Mutations in a minibinder against a Staphylococcus M24 family metallopeptidase

Target metallopeptidase: MIVKTDEELQALKEIGYICAKVRDTMKEATKPGVTTRELDHIAKDLFEEHGAISAPIHDENFPGQTCISVNEEVAHGIPGKRVIREGDLVNIDVSALKNGYYADTGISFVVGKSDQPLKQKVCDVANNINKVGCILCGGVGGGGRMGYI

Starting binder, 87 residues: GPTPDEFVQLVADLFDFRFNEEQILETLISVSNMAMNLAKSISRKEAKEIEKRLKKIFKENAHKLDEDNLFFMQVFLFTVIHILFYH

The site spans a target helix carrying L118, K119 and V122, strands carrying L89 and N91, and a loop running from N71 to H76. Binder helix 2 lies against the target helix, helix 3 follows the loop, and helix 4 reaches all three elements. All structures and binding outcomes here are computed predictions, and none comes from an experiment.

Mutations always refer to the binder, and target residues are marked as such. Each variant is compared with the parent sequence, the best design up to that point.

The first variant makes K45E and A62R in helix 3, where neither original residue has a steady partner. With these mutations, the predicted hold on the target is essentially unchanged, and the parent sequence stays. E45 finds no partner and R62 only grazes target E72, so both charges probably lie too far out to matter.

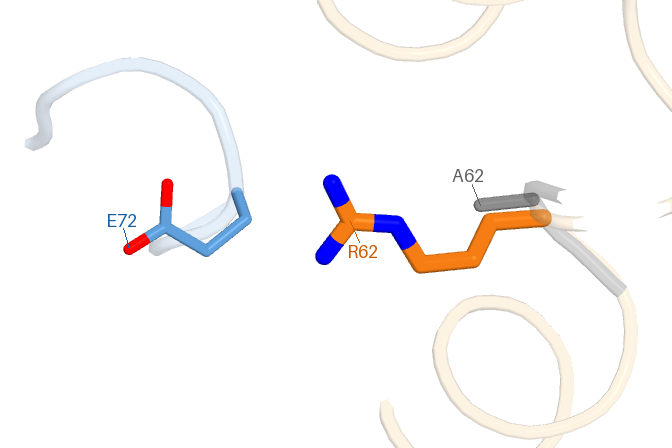
A62R beside target E72, with the old side chain gray, the new one orange and the target blue. Only one of the repeated predictions is pictured each time, with dashes for its possible hydrogen bonds; a bond that most other predictions lack is treated as absent in the text.

In helix 4, V75Y replaces a valine resting against target L89 and V122, while F85G removes a ring from target H76 and V140. The variant looks like a far worse binder in the prediction. Its placement is too uncertain to assign contacts. Tyrosine may crowd a tight space, or glycine may cost packing and helix stability.

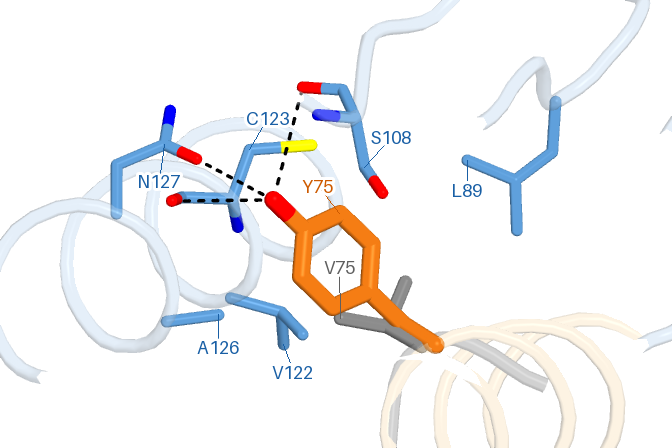
V75Y among target L89, S108, V122 and C123.

F58H and L77Y alter two residues that meet target V74, with F58 also touching target E72. Together they give a predicted affinity that is compromised. Y77 reaches target V74 and A75, but H58 only brushes that valine. The smaller, more polar ring may cover the loop less well, although the two effects are not separated.

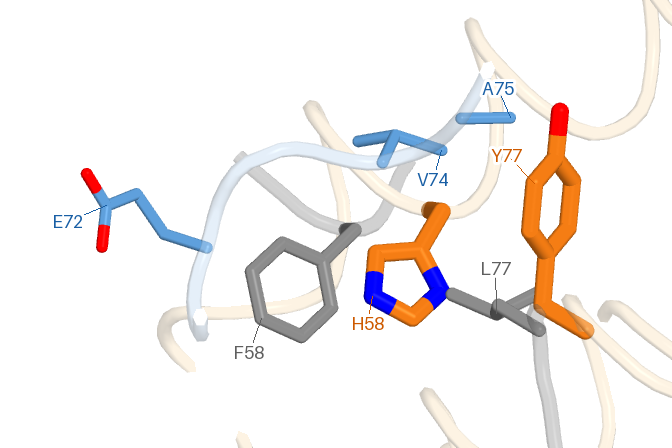
L77Y and F58H with target E72, V74 and A75.

E67D shortens an acid paired with target K119, and Q74I replaces a glutamine lying against target N71. With these helix 4 mutations, the modelled hold tightens, and both enter the parent sequence. D67 keeps the salt bridge, while I74 touches target N71, V74 and L89. A branched hydrocarbon plausibly suits the two nonpolar neighbours better than an amide does, though neither mutation is tested alone.

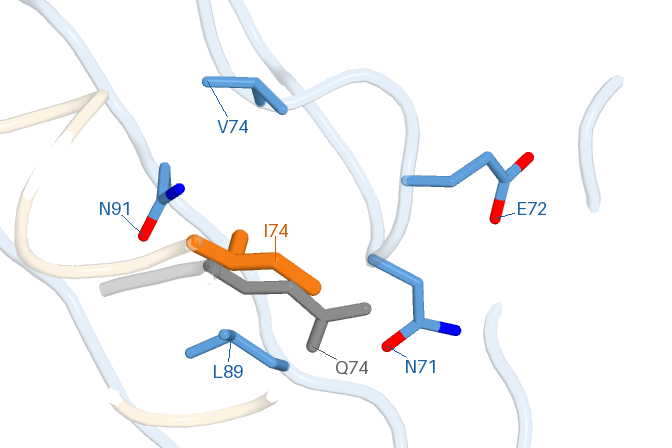
Q74I with target N71, V74 and L89.

F19L changes a binder loop residue that has no lasting contact with the target. The variant is predicted to be a better binder than the parent sequence, and L19 is carried forward. It makes no steady contact either, although binder L28 now meets target V122. The effect may be indirect, and the contacts do not clearly explain it.

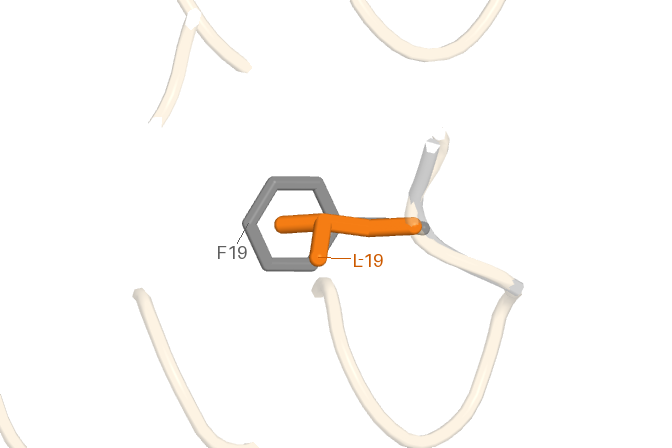
F19L, with no target residue near enough to draw.

L28I alters a helix 2 leucine on target V122, V125 and A126, and F78L replaces a helix 4 ring now seated against target A75, N91, I92, D93 and G106. The pair gives a computed affinity that is severely compromised. I28 loses target V122, while L78 gains target V74 but loses target I92, D93 and G106. Shorter reach at either position could be responsible.

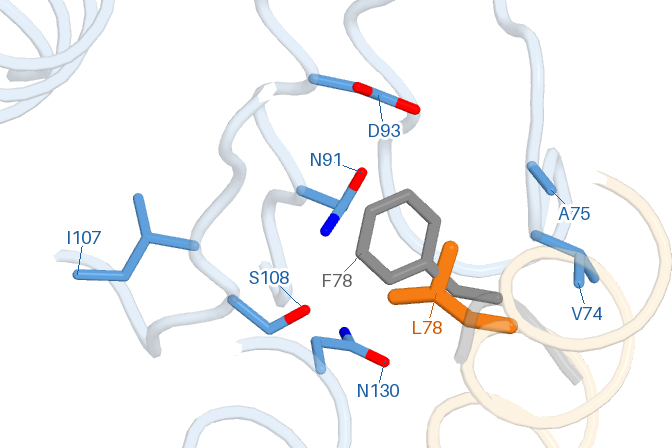
F78L with target V74, A75, N91 and D93.

E21N removes an acid that touches target L118 and pairs with target K121. It comes with F71D, at a helix 4 ring surrounded by target L89, V110, K119, V122 and C123. With both, the predicted hold loosens sharply. N21 loses its salt bridge. D71 pairs with target K119 in place of binder D67 but abandons most of the hydrophobic cluster, probably a poor trade.

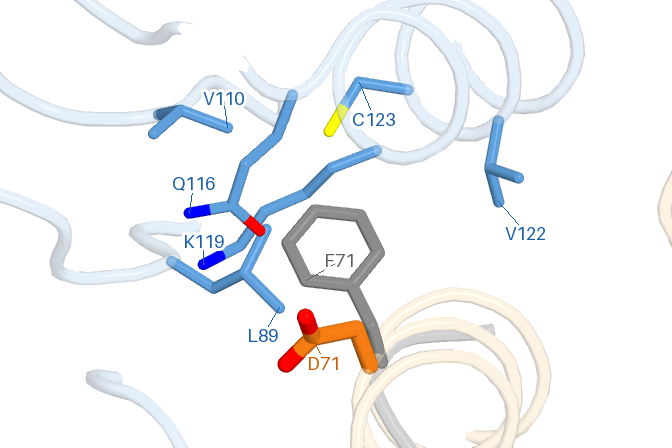
F71D among target L89, V110, K119, V122 and C123.

D67E restores the longer acid opposite target K119, and H82R replaces a helix 4 histidine hydrogen bonded to target D93, D104 and N130. As modelled, the variant looks like a far worse binder. E67 keeps its salt bridge, and R82 pairs with both aspartates but loses target N130. Binder F78 also sheds contacts, suggesting that arginine may be too long despite its complementary charge.

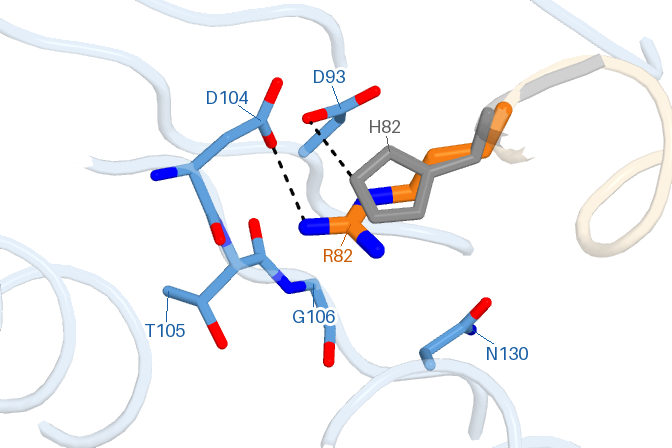
H82R with target D93, D104, T105 and N130.

E51S shortens a helix 3 residue hydrogen bonded to target H76, and H87I changes the terminal residue, which skims target M146. Introduced together, they give a greatly reduced predicted affinity. I87 meets target C137, but S51 has no stable partner, presumably because serine cannot reach the histidine.

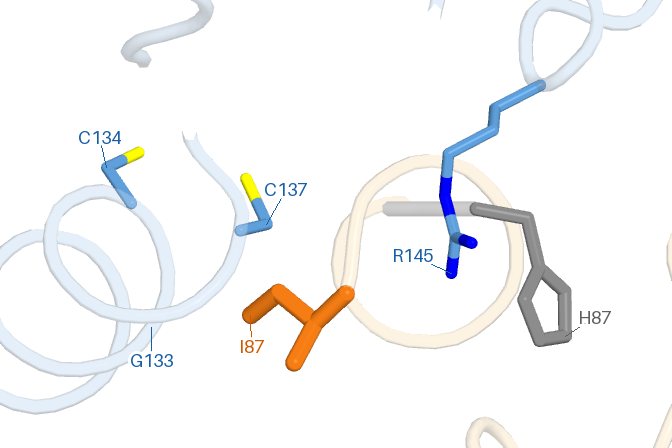
H87I near target G133, C134, C137 and R145, with the old binder laid onto the new pose.

L28M changes the leucine on target V122, V125 and A126, and F72I replaces a ring that only grazes target V122. With this pair, the computed hold loosens. M28 keeps the same partners and I72 rests on target L118 and V122, but binder F71 loses that valine. The salt bridge to target K119 passes from binder D67 to D68. The new packing may come at the expense of its neighbours.

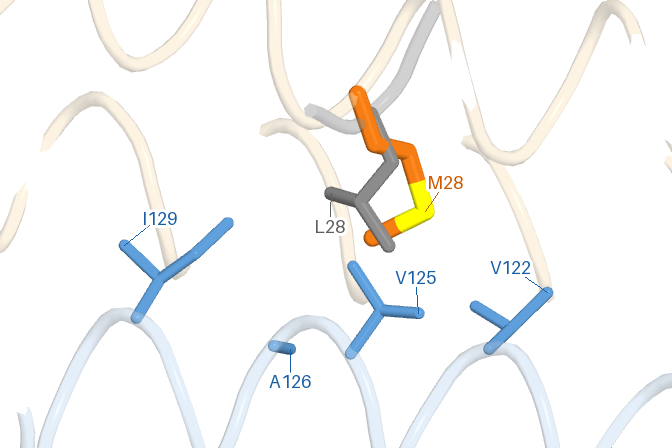
L28M against target V122, V125, A126 and I129.

F78I alone replaces the ring lying across target A75, N91, I92, D93 and G106. The variant looks like a much poorer binder in the prediction. I78 touches only target V74 and N91. As with leucine, an aliphatic side chain seems unable to span the strand surface that phenylalanine covers.

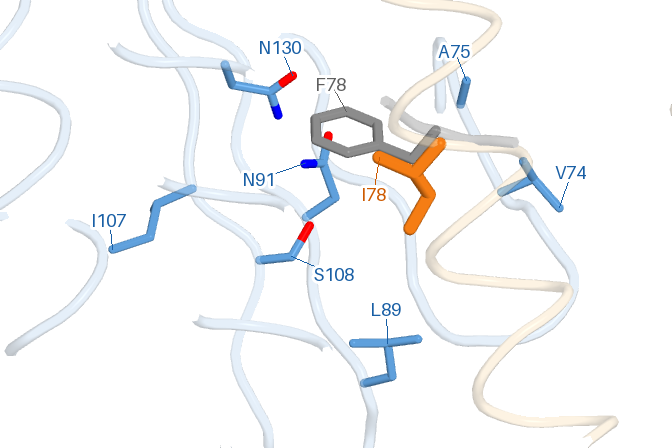
F78I with target V74, A75, L89 and N91.

E21M replaces the acid paired with target K121, and I74H changes the isoleucine against target N71, V74 and L89. Introduced into the binder, they give an expected affinity that is heavily compromised. M21 touches target L118 and V122 without a salt bridge, and H74 loses target V74. Either the missing charge or the more polar residue at position 74 could account for this.

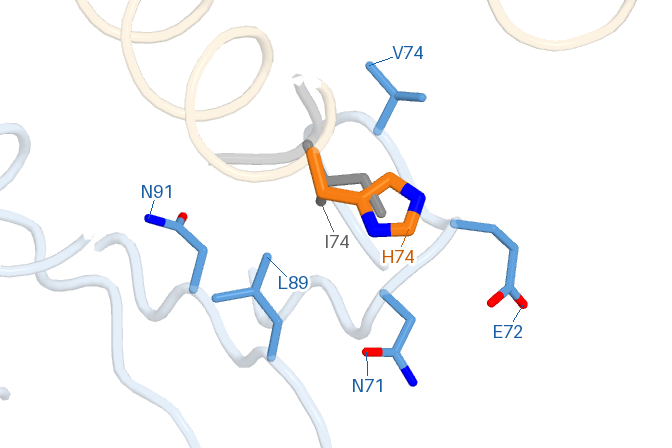
I74H with target N71, V74 and L89.

E21F and E51M put nonpolar side chains in place of the acids that engage target K121 and H76, respectively. With both, the modelled hold loosens greatly. F21 and M51 still touch those partners, but the salt bridge and hydrogen bond are gone. Packing alone apparently does not replace the polar interactions.

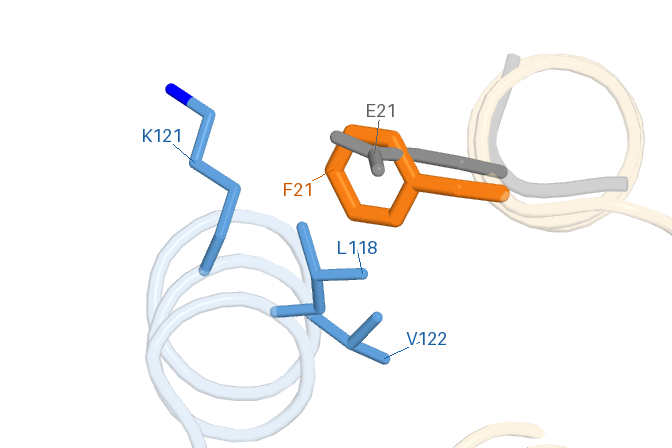
E21F beside target L118, K121 and V122.

F58S removes the helix 3 ring from target E72 and V74. The variant is predicted to bind far more weakly than the parent sequence. S58 makes no steady contact. Together with the earlier histidine variant, this suggests that the loop needs a large nonpolar cover.

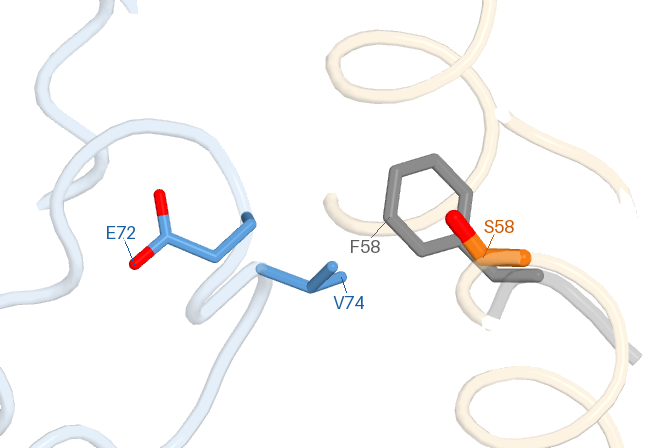
F58S with target E72 and V74.

I24W enlarges a helix 2 residue that lightly touches target L118 and V122. It gives a computed affinity that is much reduced. W24 finds no stable partner, and although some contacts form nearby, binder L28, D67 and D68 lose theirs with target V122, K119 and L118, respectively. The bulky indole may disturb how the helices sit together.

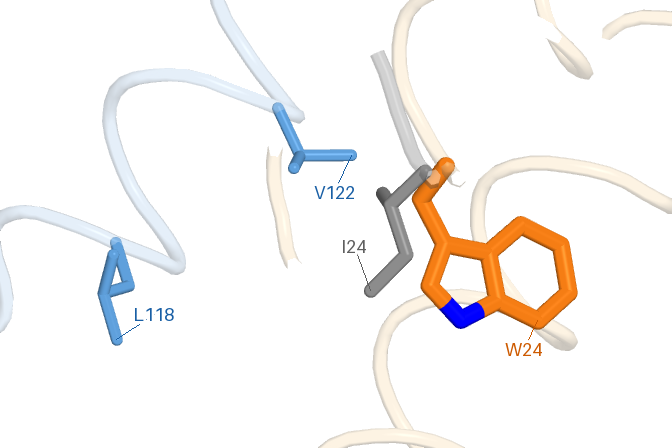
I24W near target L118 and V122.

D67E again lengthens the acid paired with target K119, this time with F78K at the ring covering the target strands. With these mutations, the predicted hold is far looser. E67 retains the salt bridge, and K78 hydrogen bonds to the backbone of target S69, N71 and E73. Those bonds probably cannot repay the loss of aromatic packing and the cost of burying a charge.

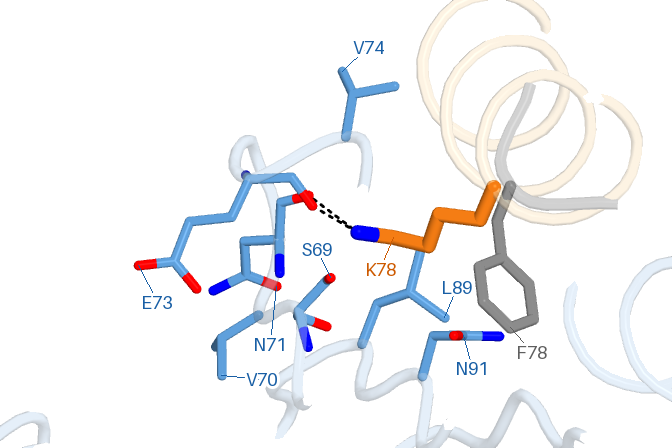
F78K with target S69, N71, E73, V74 and N91.

E51M alone replaces the glutamate hydrogen bonded to target H76. As computed, the variant looks like a far worse binder. M51 lies against target A75 and H76 without the hydrogen bond, and the contacts of binder F78 shift, as they do in the variant carrying E51S. The glutamate may both bind the histidine and help position the interface.

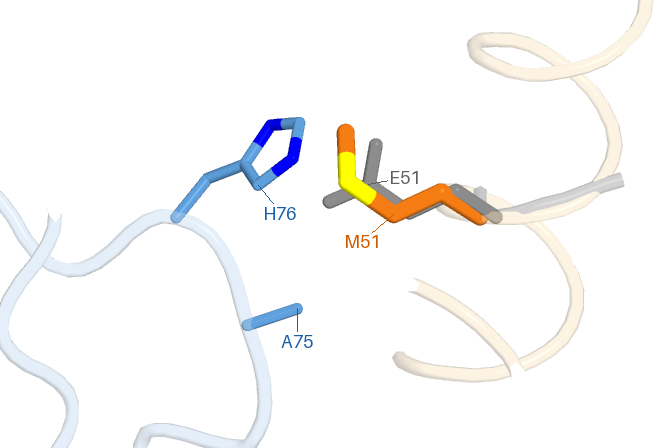
E51M with target A75 and H76.

The best design overall carries F19L, E67D and Q74I. It is predicted to bind far better than the starting design, and its interface is modelled with confidence.

Final binder: GPTPDEFVQLVADLFDFRLNEEQILETLISVSNMAMNLAKSISRKEAKEIEKRLKKIFKENAHKLDDDNLFFMIVFLFTVIHILFYH

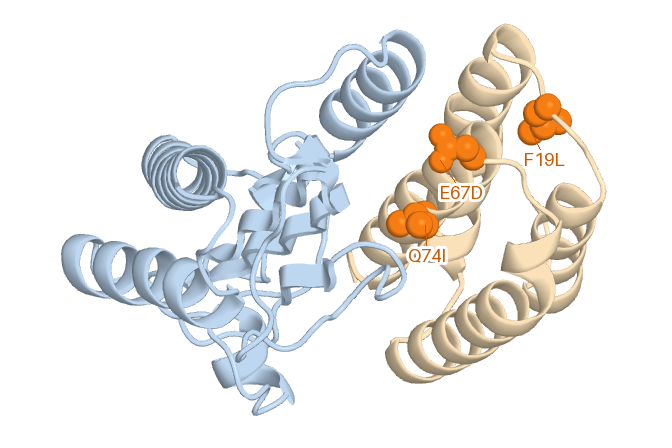
The final complex, with the target pale blue, the binder pale orange and the side chains that differ from the start as orange spheres.

For this target, the predictions favor a hydrophobic face on binder helix 4, with aromatic F71 and F78 and compact I74 and V75, flanked by L28 on the target helix and F58 on the target loop. Around it they favor matched polar residues: E51 for target H76, acids at 21 and 67 for target K121 and K119, and H82 for target D93, D104 and N130. Single mutations support F58, F78 and E51, as well as L19 outside the interface, while the other preferences rest on paired changes.

The predictions disfavor shrinking the interface rings, placing charges in the hydrophobic face, exchanging partnered acids for nonpolar residues, and adding bulk at position 24 or, less certainly, at 75 and 82.